The starting design was an 85-residue minibinder modelled against small ribosomal subunit protein uS5 from the Parcubacteria group. It lay across the target with its first helix along the N-terminal region, its strands beside a target strand, and its third helix on a hydrophobic patch.

Target sequence: MAKQQYNQSRAKDREKEFEEQLVELKRVTRTVAGGKRLSFMAIVLIGDKKGRVGLGIAKAPDVATAINKASQKAKKNIINIPINEKGSVPHWLKAKFKAAEVLIRPAPEGHGITAGGAVRMVLELAGFRNITAKMLGSQNKLNNLRATFKALENIKKVDKINESKKEK

Starting binder: MKKEDLEEIIDYAEYKLKNAPKGAKYVKLKFENKELLEFYKKLYKQFLKEKGEYSEVQEQLIKVGWLSIKQLKEFVKWLKKKLKQ

Co-folded model of the target and the binder:
């Protein structure tokens, strides 16, 4: 018999306004006079699956501090994405950040999310249901995340432009 | 206490693994019950020590509640063996 009682735990998921995802935790070392200095960099994503997502990046001497600082930065830098009724975007979106380039396209109902790595995590946390994204340039994780956020912010900007063109 | 608490941790961990975003490398476990949280932390440290994978980085991840999905899957298997004992 499969267990069906996931919520008997005194652990909880009932206050899930924002889900957090630790995207990357890596050691950063510097060689200085007197030896190596250890630092950590954390990349955190947050999202409510209702169109709000945030990205935070932070460095600190220890892992816990780096993660907490990244989480705090993510909470302060939330964007709101107007996800349409089909769980997607209304049109193609593309953006670059440094050598990274991300293309985001609508997908038909039932398609799901087709995207690689950290880009997929953004789309999942935003609450997309039917969307495709491709990394067209550099595979640098951070730069692709920044390109993704830039592309998603363009929905508002492109929507205004498209509305003007439609009236013509 | 031990057996019921082990079962609760297993169920919660499996729930979090099932509901993790695709492509995620880490999940976060949140326990509102402080006693269960401390029991979980002791068990996870024990598991890591038995595997020879315990480190200060791993301890800090446990403190903030972040765990790798790969290790959490192995931990659930380890807990299930412990429950049979």
């Amino acid at each position: 018999m499969a267990k069906q009682q996931y919520n008997q735990s005194r652990a909880k998921d009932r206050e899930k306004e924002f889900e957090e995802q630790l995207v990357e935790l890596k050691r950063v070392t510097r060689t200085v006079a007197g030896g190596k200095r250890l630092s950590f960099m954390a990349i955190v994503l947050i999202g409510d699956k209702k169109g709000r997502v945030g990205l935070g990046i932070a460095k600190a001497p220890d892992v816990a501090t780096a993660i907490n600082k990244a989480s705090q930065k993510a909470k302060k830098n939330i964007i709101n994405i107007p996800i349409n009724e089909k769980g997607s975007v209304p049109h193609w979106l593309k953006a670059k950040f440094k050598a990274a380039e991300v293309l985001i396209r609508p997908a038909p109902e039932g398609h799901g999310i087709t995207a690689g790595g950290a880009v997929r995590m953004v789309l999942e946390l935003a609450g997309f249901r039917n969307i495709t994204a491709k990394m067209l340039g550099s595979q640098n994780k951070l730069n692709n995340l920044r390109a993704t956020f830039k592309a998603l912010e363009n929905i508002k900007k492109v929507d205004k432009i498209n509305e003007s063109k439609k009236e013509k | 206490m031990k057996k019921e608490d082990l079962e609760e941790i297993i169920d919660y961990a499996e729930y979090k693994l099932k509901n993790a975003p695709k492509g995620a490398k880490y999940v976060k476990l949140k326990f509102e019950n402080k006693e269960l949280l401390e029991f979980y932390k002791k068990l996870y440290k024990q598991f890591l020590k038995e595997k020879g994978e315990y480190s200060e980085v791993q301890e800090q991840l446990i403190k903030v509640g972040w765990l790798s999905i790969k290790q959490l899957k192995e931990f659930v298997k380890w807990l299930k063996k412990k429950l049979k004992q």

The binder's D5 and E8 formed salt bridges with target R10, and its K16 with target D13. Binder Y26 made a backbone hydrogen bond to target Q21, while W66 rested on target E20, Q21, L22 and I67. From the third helix, V57, Q60, L61 and V64 covered the target's L25, F40, V63 and A64.

All structures and binding effects here are model predictions, not experimental findings. Each variant was built on, and compared with, the best design so far, the incumbent.

Had the binder taken on E32N, predicted binding would have stayed about the same. This loop glutamate had touched target K12 and paired with target R14, whereas the neutral asparagine lay against target Q8. A few polar contacts elsewhere also went, suggesting that the R14 salt bridge was dispensable. The incumbent stayed.

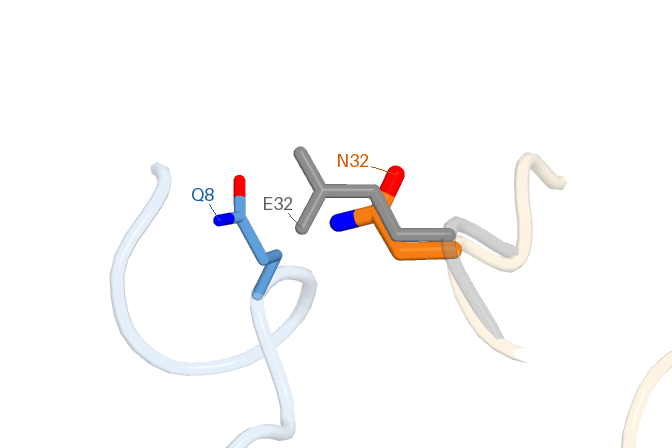
E32N near target Q8, with the old binder laid onto the new pose; in the close-ups, old side chains are gray, new ones orange and target residues blue. Each close-up shows one of several predicted models, with close polar atoms joined by dashes; the text follows the consensus of the predictions, so the two can differ.

E8D+W66F was evaluated next, and the computed call was strongly unfavorable. No reliable pose emerged, so there were no new contacts to inspect. The changes shortened an acid that had reached target R10 and shrank the ring lying on the target strand, but this variant could not separate their effects.

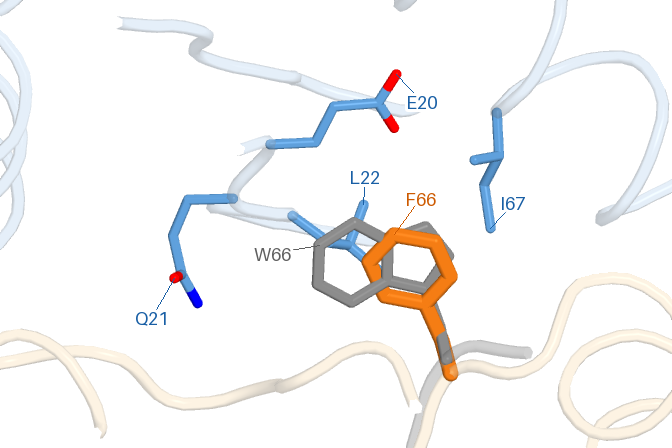
W66F laid onto the earlier pose, with target E20, Q21, L22 and I67.

With W66K, predicted binding worsened sharply, and again the model could not place the binder with confidence. Lysine might in principle pair with target E20, but it lacks the broad, flat face that tryptophan offered to target L22 and I67. That surface was probably an anchor, and W66 was kept.

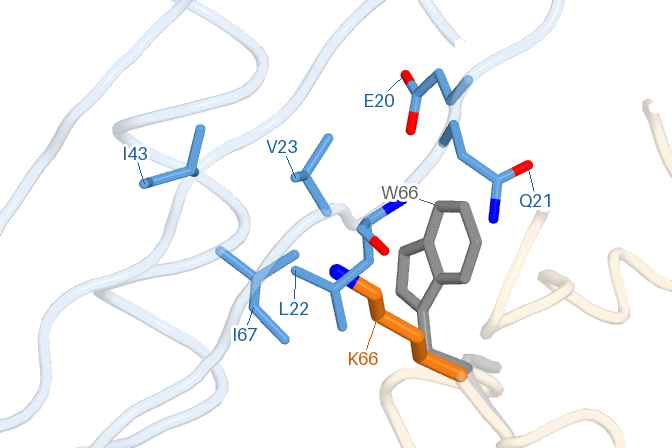
W66K laid onto the earlier pose, with target E20, Q21, L22, V23, I43 and I67.

Had the binder carried N33A, the prediction would have been essentially unchanged. The loop asparagine had leaned on target R10, and alanine made no lasting contact. That touch seemed to be worth little, and the incumbent stood.

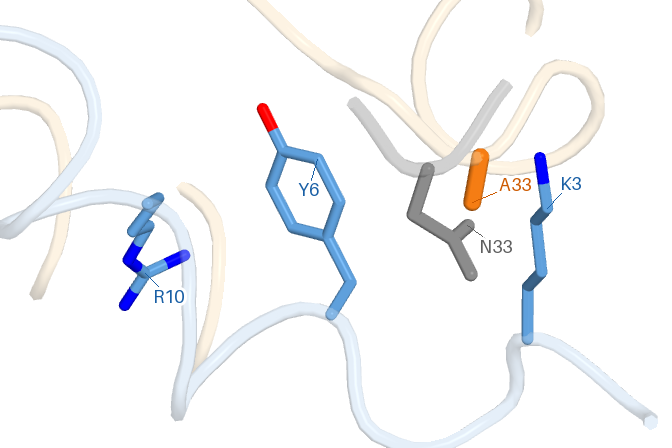
N33A with target K3, Y6 and R10.

For D11A+L72T, the computed call was favorable. Binder D11, in the first helix, had only grazed target Y6, and neither its replacement nor either residue at position 72, in the fourth helix, held a steady target contact. The contacts therefore did not explain the gain, and neither change could be credited alone. The pair became the incumbent.

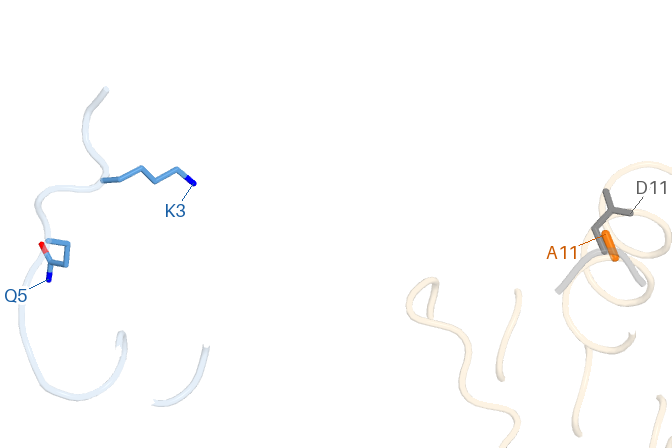
D11A with target K3 and Q5.

With P21H, predicted binding improved. The proline, in the loop after the first helix, had touched only target Q21. Histidine kept that contact, reached target M121 and L125, and hydrogen-bonded to target E19 and E124. A ring with polar nitrogens plausibly suited this site, where hydrophobic side chains sit beside acids. Binder E32 also regained its contact with target K12, and H21 was carried forward.

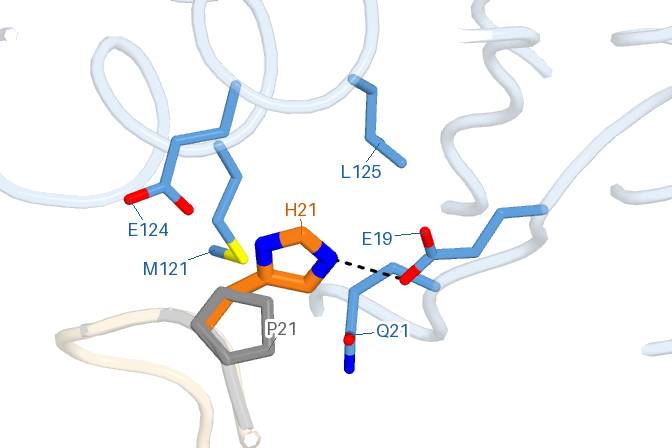
P21H with target E19, Q21, M121, E124 and L125, the old binder laid onto the new pose.

Had Y12Q been adopted, computed binding would have held about level. In the incumbent this first-helix tyrosine lay against target S9. Glutamine found no steady partner, and binder K16 lost its salt bridge to target D13. Neither contact appeared decisive, and Y12 remained.

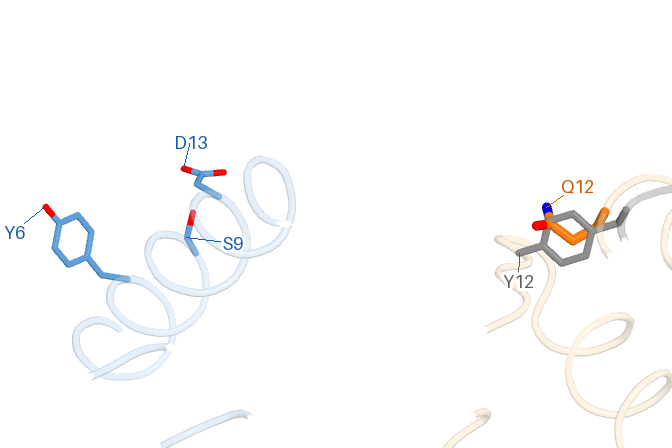
Y12Q with target Y6, S9 and D13.

H21Q was assessed, and the prediction was strongly unfavorable. Glutamine retained only the contact with target L125, giving up the hydrogen bonds to both acids and the rest of the packing. Since glutamine can also donate hydrogen bonds, the histidine's shape and rigidity probably mattered as well as its polarity.

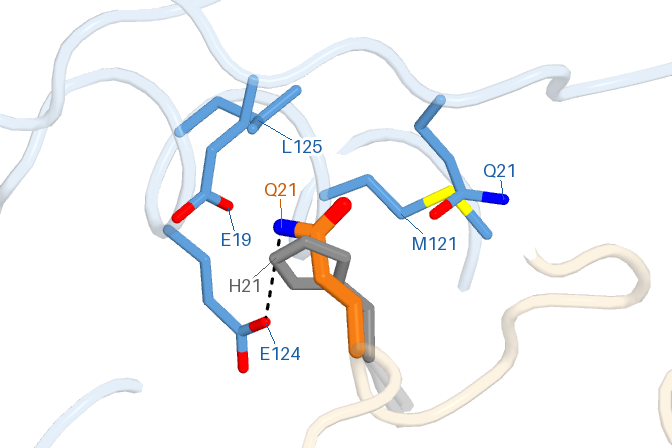
H21Q with target E19, Q21, M121, E124 and L125.

With N19I+H21P, predicted binding fell steeply. Binder position 19 had no steady contact before or after. The restored proline touched target Q21 and M121 but could not hydrogen-bond to the acids, and a new salt bridge from binder E7 to target K3 did not compensate. The earlier changes at position 21 made losing histidine the likely cause, though N19I may have contributed.

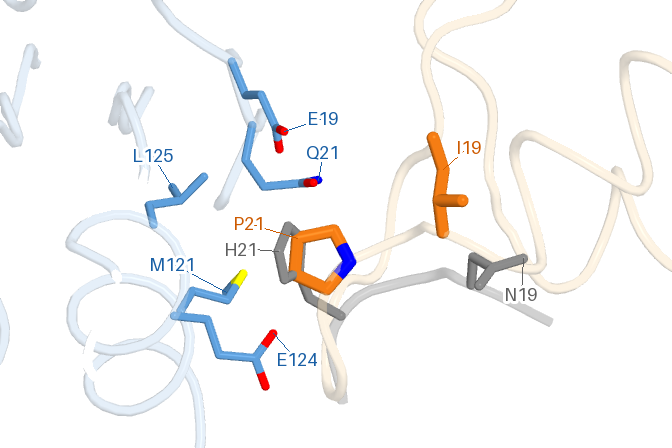
N19I+H21P with target E19, Q21, M121, E124 and L125.

Had the binder taken on N33L, the result would have been a large predicted loss. The incumbent's asparagine had no persistent target contact, and leucine merely brushed target R10. The pose shifted, however, and binder H21 came away from target Q21 and M121. Given that alanine had been tolerated, the larger hydrophobic side chain may have disturbed how this loop sat.

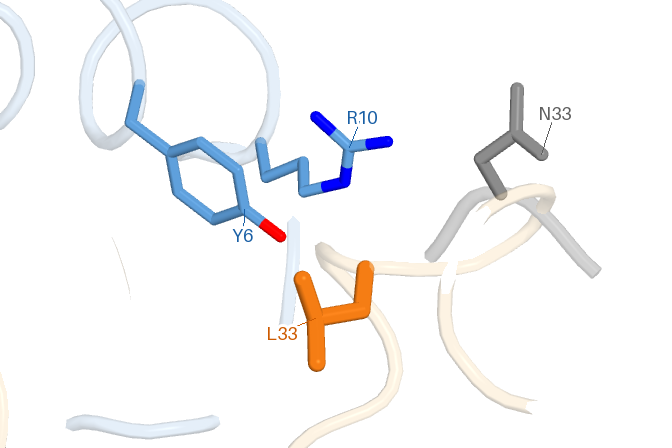
N33L with target Y6 and R10, the old binder laid onto the new pose.

For A24Y, the computed verdict was strongly unfavorable. This loop alanine had barely reached target Q21 and M121, and tyrosine packed against both. Binder H21 lost those same partners, along with its hydrogen bond to target E19. The tyrosine seemed to win its contacts by crowding the histidine.

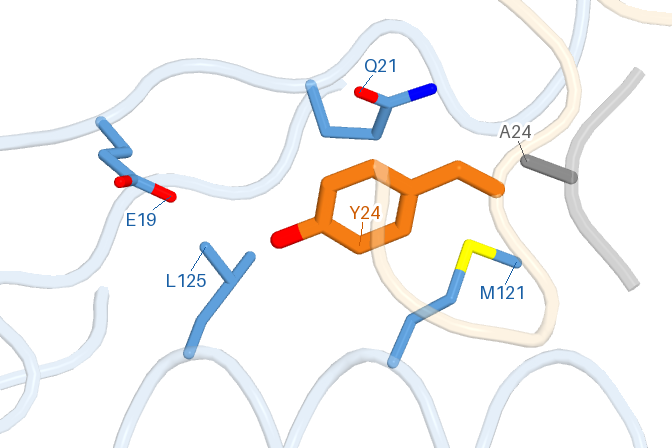
A24Y with target E19, Q21, M121 and L125.

With K22D+A24N, predicted binding was much worse. Binder K22 had lain against target R120 despite their like charges, yet aspartate formed no salt bridge and lost the contact altogether. Binder N24 hydrogen-bonded to target Q21, but the pose moved and H21 lost the same contacts as with A24Y. Crowding was again plausible, although the blame could not be divided between the changes.

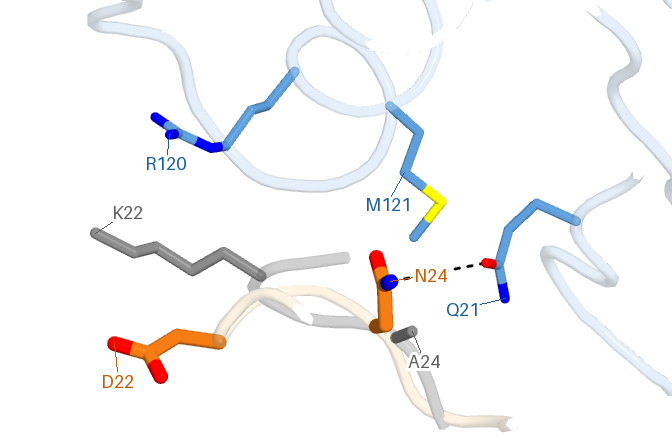
K22D+A24N with target Q21, R120 and M121.

Had the binder carried E8D alone, the result would have been a predicted improvement. In the incumbent, E8 no longer reached target R10 and only skimmed target Q5 and Y6. The shorter aspartate packed against target S9 and restored the R10 salt bridge. Binder A11, Y12 and H21 gained packing on target Q5, Y6 and E19, respectively, suggesting a better-seated helix. This variant became the incumbent. It also pointed to W66F as the trouble in the earlier pair, though the background now differed.

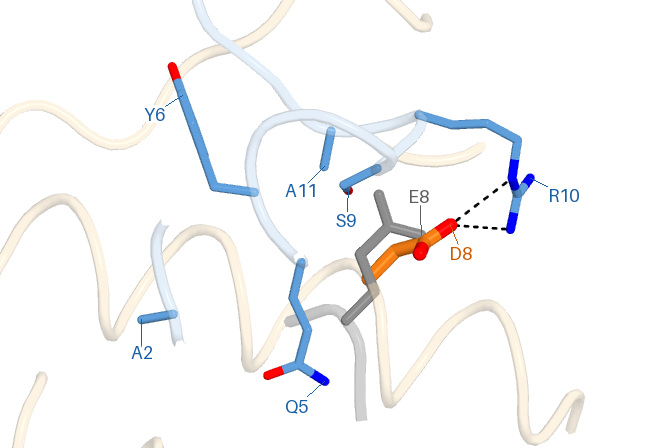
E8D with target A2, Q5, Y6, S9, R10 and A11.

A24T was evaluated, and the computed call was unfavorable. Threonine, like alanine, hardly touched target Q21 and M121, while binder H21 lost packing on target M121 and E124. Even modest extra bulk here seemed to unsettle the histidine, so alanine stayed.

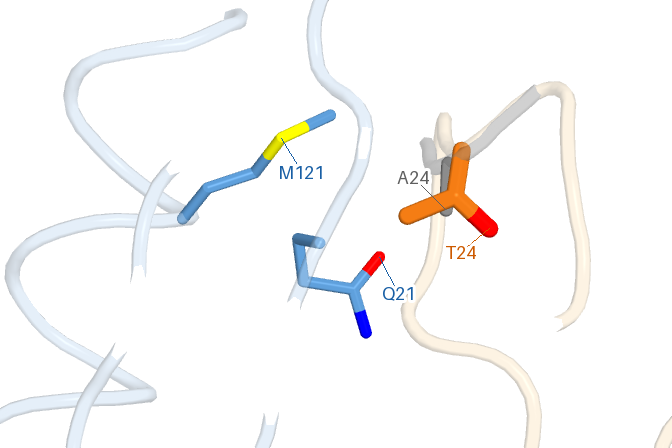
A24T with target Q21 and M121.

With V57I, predicted binding worsened. The third-helix valine had touched both F40 and V63 of the target, whereas isoleucine kept only F40. The patch apparently fitted valine and had no use for an extra carbon.

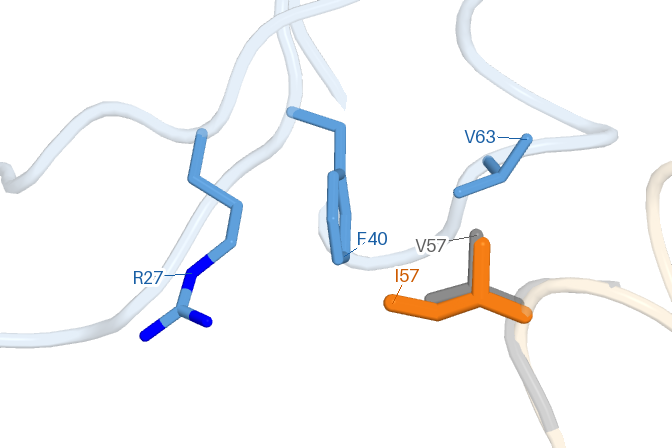
V57I with target R27, F40 and V63.

Had V64T been adopted, predicted binding would have dropped sharply. Threonine kept the valine's contact with target A64 and added target I67, and binder K25 gained a salt bridge to target E24. However, binder V57 and Q60 both lost target V63. Replacing a methyl with a hydroxyl on this nonpolar face probably loosened the third helix, and valine was retained.

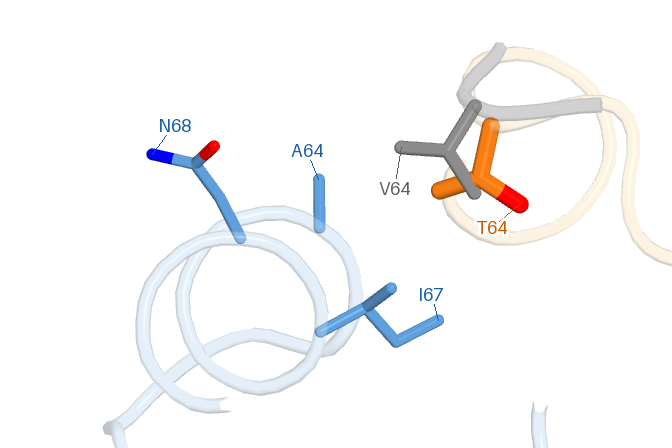
V64T with target A64, I67 and N68.

The best design overall carried E8D+D11A+P21H+L72T. It was predicted to bind far better than the starting design, with a confidently modelled interface.

Final binder: MKKEDLEDIIAYAEYKLKNAHKGAKYVKLKFENKELLEFYKKLYKQFLKEKGEYSEVQEQLIKVGWLSIKQTKEFVKWLKKKLKQ

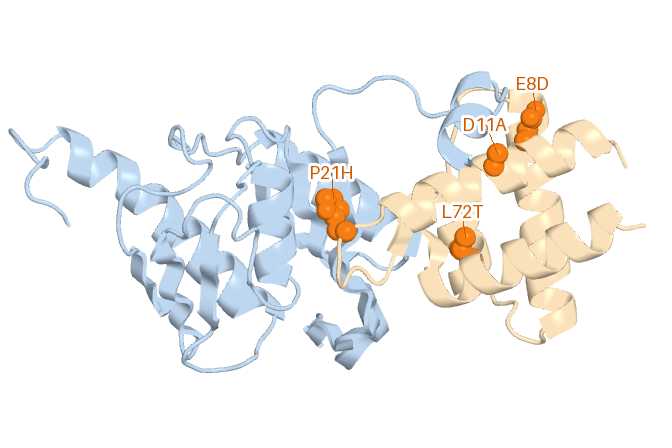
The whole final complex, with the target pale blue, the binder pale orange and side chains that differ from the start as orange spheres.

For this target, the predictions favored histidine at binder position 21, bridging target E19 and E124 while packing on M121 and L125, with a small alanine at binder position 24 to leave it room. They favored tryptophan at position 66 against the target strand, a short acid at position 8 for target R10, and valines at 57 and 64 on the patch around target F40, V63 and A64. Binder positions 12 and 32 tolerated neutral amides, and 33 tolerated alanine. The changes to avoid were those that replaced the histidine or tryptophan, added bulk at 24 or 57, put leucine at 33 or made 64 polar. A new contact was generally not favored when it came at the expense of the histidine's contacts or the third helix's packing.